# Mutating a nanobody against a Dabb family protein

The surface covered by the binder was a mostly helical patch on a Dabb family protein from Acidimicrobiia. Two helical stretches and an adjoining loop residue presented small and aliphatic side chains, interspersed with polar and charged ones, including several aspartates.

The target sequence, possibly one domain of a larger protein, was: MIHHVVMFRFRDGVTDDQVTGMHRAITAMPDAIDTIVEYRCGADLDLTDGTWDYALVGSFRTWDDYEVYRDHPVHQSILSDVISPLVAEKARVQFET

The binder, a 121-residue nanobody, started as: QVQLQESGGGLVQAGGSLRLSCTYSGQFFSLYSFGWFRQAPGKERETVATIRGIDGKTQYADAVKGRFTISRDNAKDTVYLEMNSLKPEDTAVYYCASLFLPIRGGEFDNWGQGTQVTVSS

The two are predicted to dock like this:
Amino acid sequence: MIHHVVMFRFRDGVTDDQVTGMHRAITAMPDAIDTIVEYRCGADLDLTDGTWDYALVGSFRTWDDYEVYRDHPVHQSILSDVISPLVAEKARVQFET
Amino acid sequence: QVQLQESGGGLVQAGGSLRLSCTYSGQFFSLYSFGWFRQAPGKERETVATIRGIDGKTQYADAVKGRFTISRDNAKDTVYLEMNSLKPEDTAVYYCASLFLPIRGGEFDNWGQGTQVTVSS
């Protein structure tokens, strides 16, 4: 099982409504991309210092299934039209279990 | 609440033309798939034309191929149905519908109120 982990920090001035719209688009992605086995995401709880603003974890059966997701037109369009306008920084890690 | 509003319906003579408009009032218009559907009296609602979100791929019912054109204007958040060579059989209430993302096997889940098209012989 391949796990893809991403964290975001938002640009200055990003509103709660904008984050809600982004979250809705991200949570719809499993319905459009068949290779996603598990997909969890959400905004930071804002309970401790030094945390990032938003995280997602996607799981895939194989690396090939992750590459289908990575290159999928739905994923690319959500990245460019919904996520990228709001995000100042990204961090990523990918691991296998 | 109504996020889709159809307009442009009316009475037209056979062989005439008409353009329907569907204005979308939400976010992320370009990510939505849209469709035009129609329902004649005593008949079930049927698909007329669809335009897929993101890549814009179109599909048409056989009965309208070559006569009708679906299109979208992302600057105006509007979908069109250009209807040419109209026939009395095209008489129906026409509905615009949307679906977020081009989901395989996804059903349109947001509907306008409809606009009447009447084609006289």

All structures and binding effects described here were computed, and none was measured. Residues are numbered sequentially along each chain, without an antibody numbering scheme. Each mutant was made from, and compared with, the best design so far, called the reference. The first reference was the starting nanobody, which the calculation could not place reliably on the target.

## I54L/F100S/L101Y

This mutant changed the binder's Ile54 in CDR2 to leucine, and Phe100 and Leu101 in CDR3 to serine and tyrosine. None of the original residues had contacts that could be assigned. The combination was disfavored by the calculation. Its placement was also uncertain, leaving no structural explanation, and the starting design remained the reference.

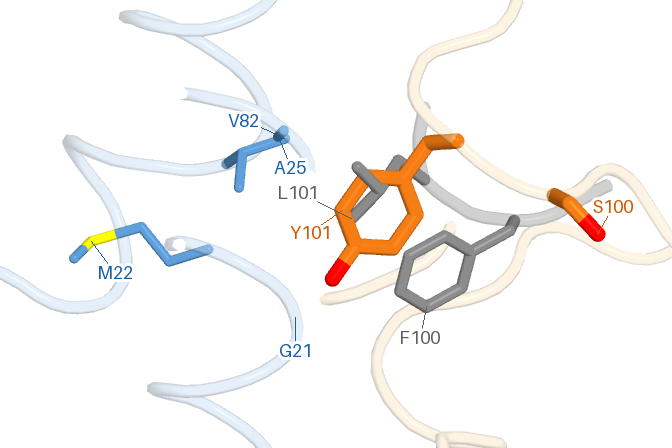
L101Y and F100S near target Gly21, Met22, Ala25 and Val82, with the old binder laid onto the new pose; old side chains are gray, new ones orange and target residues blue. Each close-up shows one of several predicted models, with close polar atoms joined by dashes; the discussion ignores those that don't recur across predictions.

## F100L

The binder's Phe100, still without known partners, was replaced by leucine. Predicted affinity was higher, and F100L was carried forward. The nanobody now adopted a well-defined binding mode, with Leu100 against target Arg24 and Ala28. Leucine is hydrophobic but smaller and more flexible than phenylalanine, which may have helped CDR3 settle against the helix.

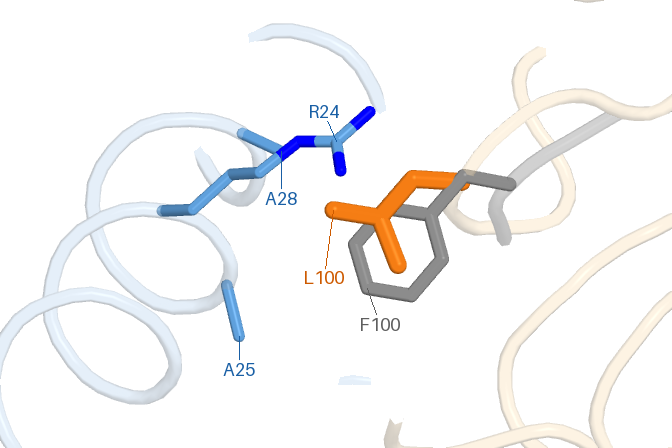
F100L with target Arg24, Ala25 and Ala28.

## S30P/L31Q/I54V

In the binder's CDR1, Ser30 grazed target Asp81 and Leu31 rested on Ser77, while Ile54 in CDR2 lay against Val74 and Ser77. Changing them to proline, glutamine and valine was predicted to be severely damaging. No reliable complex emerged. A constrained backbone, a polar replacement for leucine or a shorter reach at position 54 could each have contributed.

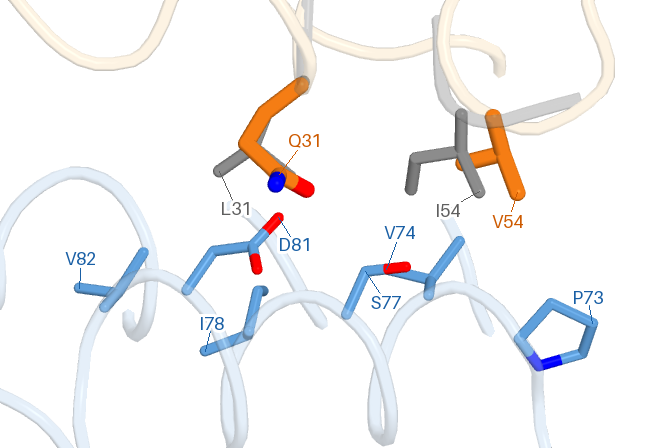
L31Q and I54V laid onto the reference pose, near target Pro73, Val74, Ser77, Ile78, Asp81 and Val82.

## L101Y

The binder's Leu101 bridged both helical stretches, touching target Ala28, Ala32, Val74 and Ile78. Here it alone became tyrosine. The calculation strongly disfavored the mutant and could no longer position the nanobody with confidence. With the surrounding loops as they stood, the longer aromatic side chain and its hydroxyl may have been hard to accommodate.

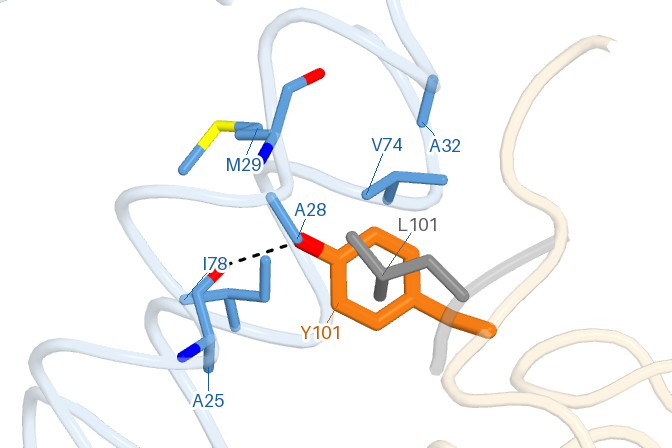
L101Y with target Ala25, Ala28, Met29, Ala32, Val74 and Ile78.

## L101G

Glycine replaced the same Leu101, removing the side chain that lay among target Ala28, Ala32, Val74 and Ile78. Predicted affinity was much lower, and the binding mode became uncertain. Glycine probably left this nonpolar patch uncovered while also loosening CDR3.

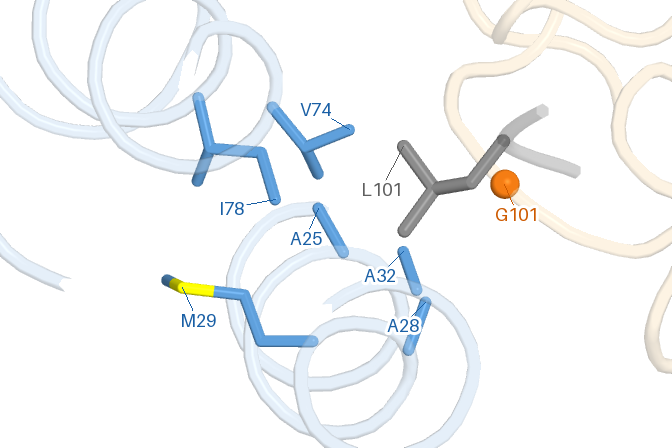
L101G beside target Ala28, Ala32, Val74 and Ile78.

## L100F/I103P/F108Y

These mutations all fell in CDR3, where Leu100 touched target Arg24 and Ala28, Ile103 touched Asp31 and Ala32, and Phe108 had no consistent partner. Together they were predicted to be highly damaging, and no dependable pose remained. The mutant undid the earlier F100L gain and introduced a proline that could have reshaped the loop, but the individual effects were not separable.

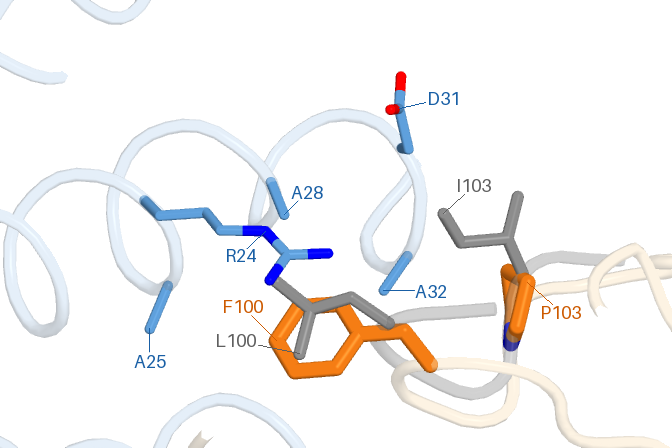
L100F and I103P with target Arg24, Ala25, Ala28, Asp31 and Ala32.

## Y32F

The binder's Tyr32 in CDR1 formed a hydrogen bond with target Arg24. Phenylalanine kept the ring and removed the hydroxyl. The mutation was predicted to be tolerated, with essentially no change, and the reference kept its tyrosine. Phe32 made no persistent contact with the target, so the hydrogen bond apparently contributed little. Exposed polar groups often exchange a partner for water at little cost.

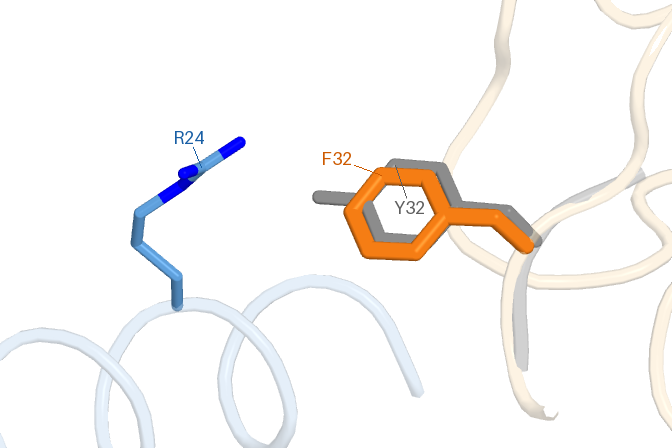
Y32F with target Arg24.

## P102L

Leucine took the place of the binder's Pro102, a CDR3 residue lying against target Val74. The mutant was heavily disfavored by the calculation, and its position on the target was unresolved. Proline restricts the backbone and may have held neighboring Leu101 in place; the larger leucine may also have been a poor fit.

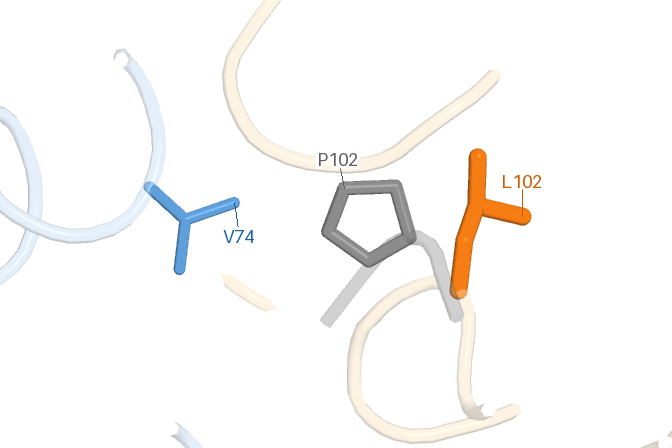
P102L with target Val74.

## L101Q

The binder's Leu101, in contact with target Ala28, Ala32, Val74 and Ile78, was changed to glutamine. Predicted affinity fell sharply, and no trustworthy complex was obtained. Glutamine is similar to leucine in size, so polarity was a likely cause: burying an amide is costly unless its hydrogen bonds are satisfied.

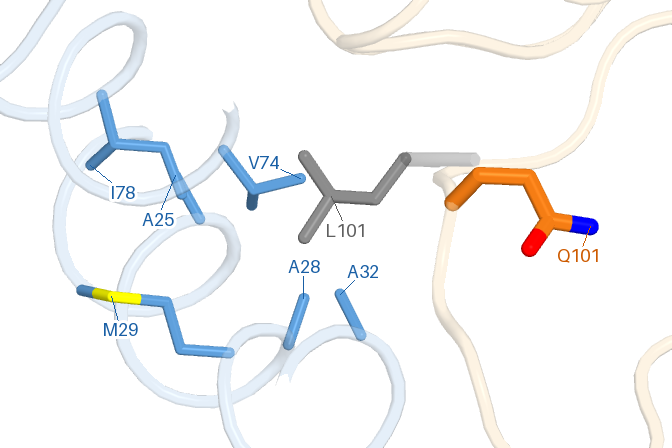
L101Q with target Ala28, Met29, Ala32, Val74 and Ile78.

## R52E

Arg52 in the binder's CDR2 had no lasting contact with the target, and glutamate reversed its charge. This was predicted to be advantageous, so the reference now carried R52E and F100L. Glu52 made no lasting contact either, and the contacts therefore did not explain the gain. An indirect effect on the nanobody's loops was one possibility.

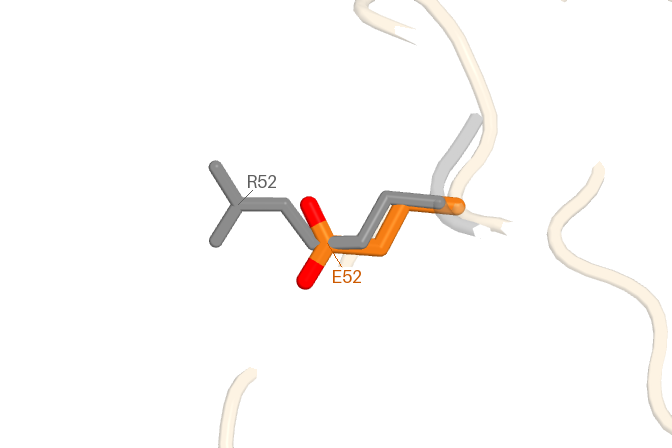
R52E, with no target residue close enough to be drawn.

## F28S/S30K/L101I

The binder's Phe28 in CDR1 lay against target Gly21 and Val82, Ser30 brushed Asp81, and Leu101 covered Ala28, Ala32, Val74 and Ile78. They became serine, lysine and isoleucine. The calculation disfavored this mutant by a wide margin and gave no secure placement. Losing the ring or moving the branch point at position 101 could have disturbed packing, and any attraction between lysine and Asp81 did not compensate.

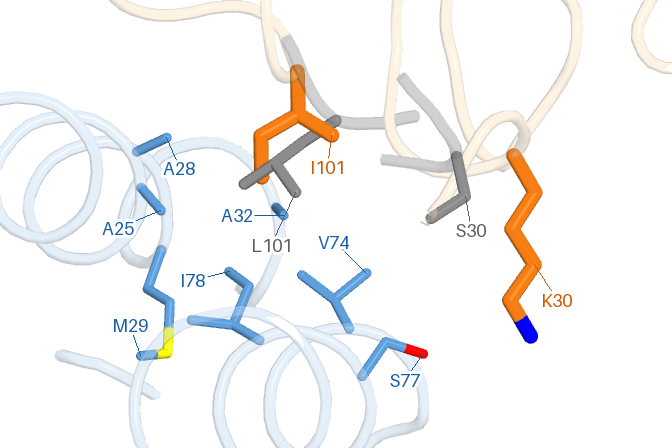
L101I and S30K with target Ala28, Ala32, Val74, Ser77 and Ile78.

## F28W/L31F/L101I

Here the binder's Phe28, on target Gly21 and Val82, grew to tryptophan, and Leu31, on Ser77, grew to phenylalanine. Leu101, between the helices, became isoleucine. Predicted affinity was far lower, with no clear binding mode. Every replacement was hydrophobic, suggesting that shape mattered too. L101I was shared with the previous mutant but was never tested alone.

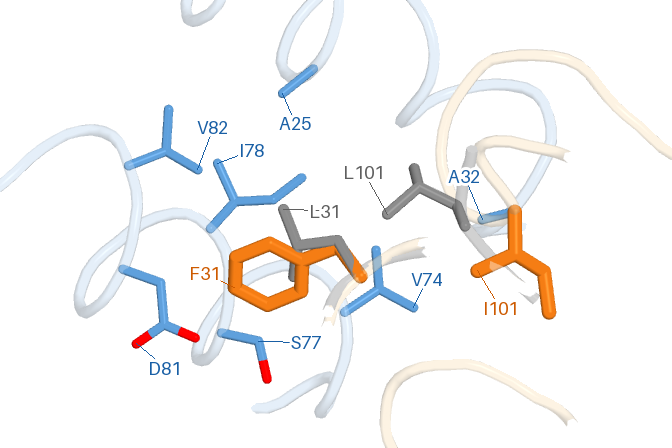
L101I and L31F laid onto the reference pose, near target Ala25, Ala32, Val74, Ser77, Ile78, Asp81 and Val82.

## L101Y with Glu52 present

Tyrosine was again substituted for the binder's Leu101, which still touched target Ala28, Ala32, Val74 and Ile78, this time in the reference carrying R52E. The mutation was predicted to be very damaging, and the pose was again unreliable. The CDR2 change was evidently not enough to make tyrosine acceptable.

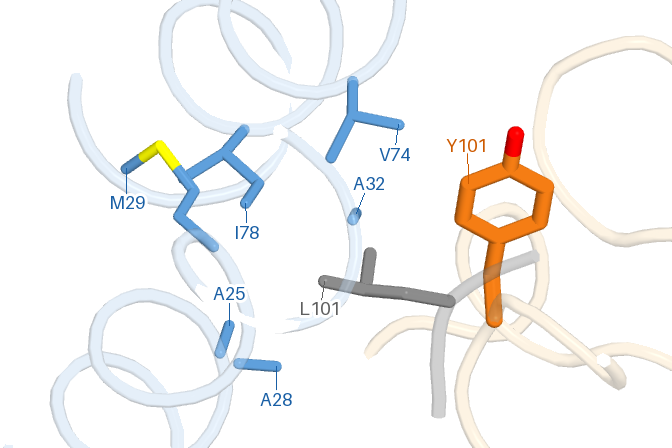
L101Y near target Ala25, Ala28, Met29, Ala32, Val74 and Ile78.

## F28T/L100F/I103S

The binder's Phe28, touching target Gly21 and Val82, became threonine; Leu100, touching Arg24 and Ala28, became phenylalanine; and Ile103, touching Asp31 and Ala32, became serine. The calculation came down strongly against the mutant and found no convincing complex. Small polar residues at positions 28 and 103 probably covered less of the target, although the reversal at position 100 could also have been responsible.

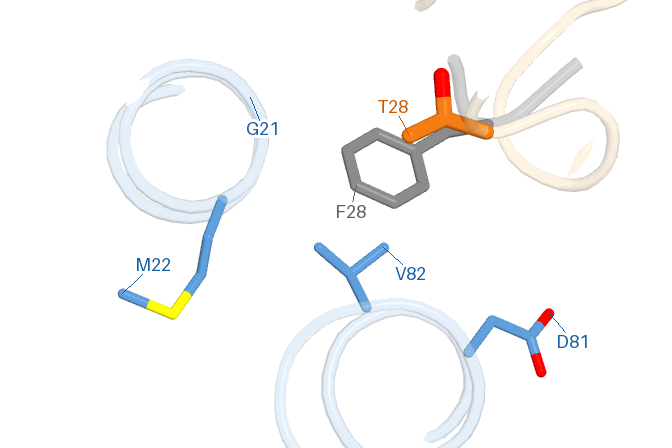
F28T with target Gly21, Met22, Asp81 and Val82.

## S30V

The binder's Ser30, only lightly in contact with target Asp81, was changed to valine. Predicted affinity dropped steeply, and the nanobody lost its defined position. So light a contact did not readily explain so large an effect. Valine may have placed nonpolar bulk beside the carboxylate, or its branching may have distorted CDR1.

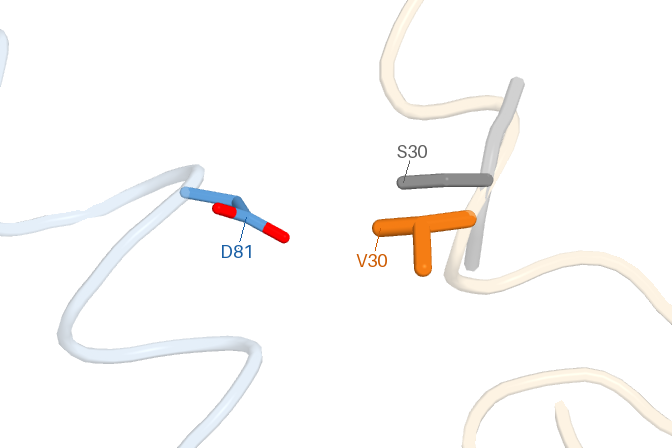
S30V with target Asp81.

## Q27M/L101Y/I103R

Gln27 in the binder's CDR1 skimmed target Asp17, Gln18 and Gly21. In CDR3, Leu101 lay on Ala28, Ala32, Val74 and Ile78, and Ile103 on Asp31 and Ala32. They became methionine, tyrosine and arginine. The mutant was strongly favored by the calculation and became the reference.

Tyr101 kept leucine's partners, added packing against target Met29, and hydrogen-bonded to the backbone of Ala25 and Met29. Met27 rested on Gln18, and Arg103 on Asp31 and Ala32. Elsewhere, the binder's Ser30 gained a hydrogen bond to Asp81 and Leu31 reached Ile78 and Val82, while Leu100 eased away from Ala28 and Pro102 from Val74.

Because L101Y alone had been damaging in the same reference, its predicted effect depended on Q27M, I103R or both. The shifted contacts suggested a small repositioning that let the ring fit and satisfied its hydroxyl. Arginine's charge may also have suited the nearby aspartates.

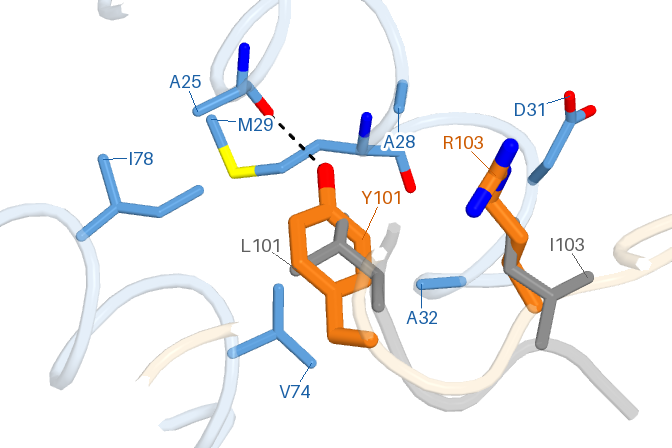
L101Y and I103R with target Ala25, Ala28, Met29, Asp31, Ala32, Val74 and Ile78.

## M27Q/L100F/P102A

The binder's Met27 lay against target Gln18, Leu100 only grazed Arg24, Ala25 and Ala28, and Pro102 just reached Ala32. They were changed to glutamine, phenylalanine and alanine. Predicted affinity was much lower, and the reference was retained.

This mutant still had a defined pose. Gln27 skimmed target Asp17, Gln18 and Gly21, Phe100 pressed on Arg24 and Ala25, and Ala102 met Ala28. However, the binder's Leu31 lost Ser77 and Val82, and Arg103 lost Asp31. Closer packing in one place may have displaced the loops elsewhere, though no single mutation could be blamed.

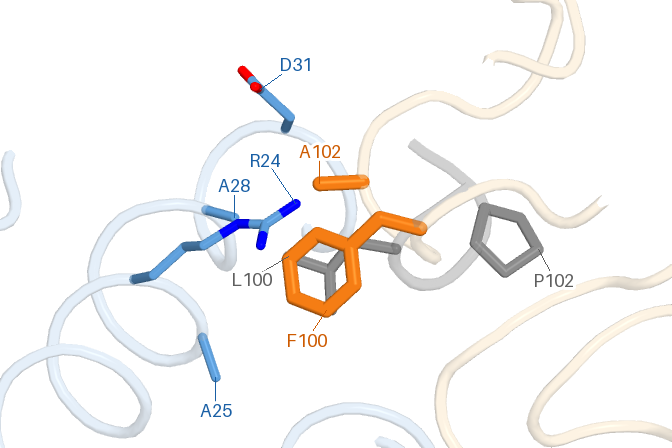
L100F and P102A with target Arg24, Ala25, Ala28 and Asp31.

## The best design

The best design carried Q27M/R52E/F100L/L101Y/I103R. Its predicted affinity was much higher than that of the starting nanobody, and its interface was modelled with confidence.

Its sequence was: QVQLQESGGGLVQAGGSLRLSCTYSGMFFSLYSFGWFRQAPGKERETVATIEGIDGKTQYADAVKGRFTISRDNAKDTVYLEMNSLKPEDTAVYYCASLLYPRRGGEFDNWGQGTQVTVSS

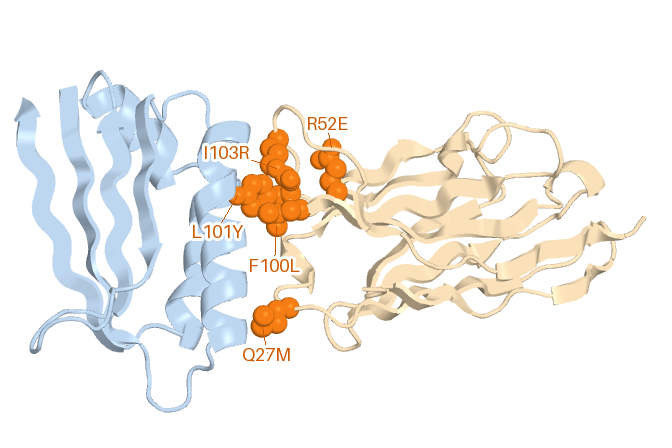
The whole complex, with the target pale blue, the binder pale orange and side chains that differ from the start as orange spheres.

## What the predictions favored against this target

Binder position 101 anchored the modelled interface, covering target Ala28, Ala32, Val74 and Ile78. The predictions favored a substantial hydrophobic side chain there: leucine, or tyrosine with backbone hydrogen bonds when accompanied by Met27 and Arg103. Beside it, they preferred leucine to phenylalanine at position 100 and retained proline at 102. Arg103 lay on target Asp31 and Ala32, while the binder's Arg104, never mutated, formed a salt bridge with Asp34 and hydrogen bonds to the backbone of Pro30 and Asp31.

The other loops supplied mostly hydrophobic cover: Met27 on target Gln18, Phe28 on Gly21 and Val82, Leu31 on Ser77, Ile78 and Val82, and Ile54 on Pro73, Val74 and Ser77. These positions were changed only in combinations, so their individual requirements remained uncertain. The predictions also favored a small, polar serine at binder position 30, facing target Asp81, and glutamate over arginine at 52, whereas the hydroxyl of Tyr32 appeared dispensable.

The clearest changes to avoid, according to the calculation, were glycine or glutamine at position 101, tyrosine there without its accompanying mutations, leucine at 102 and valine at 30.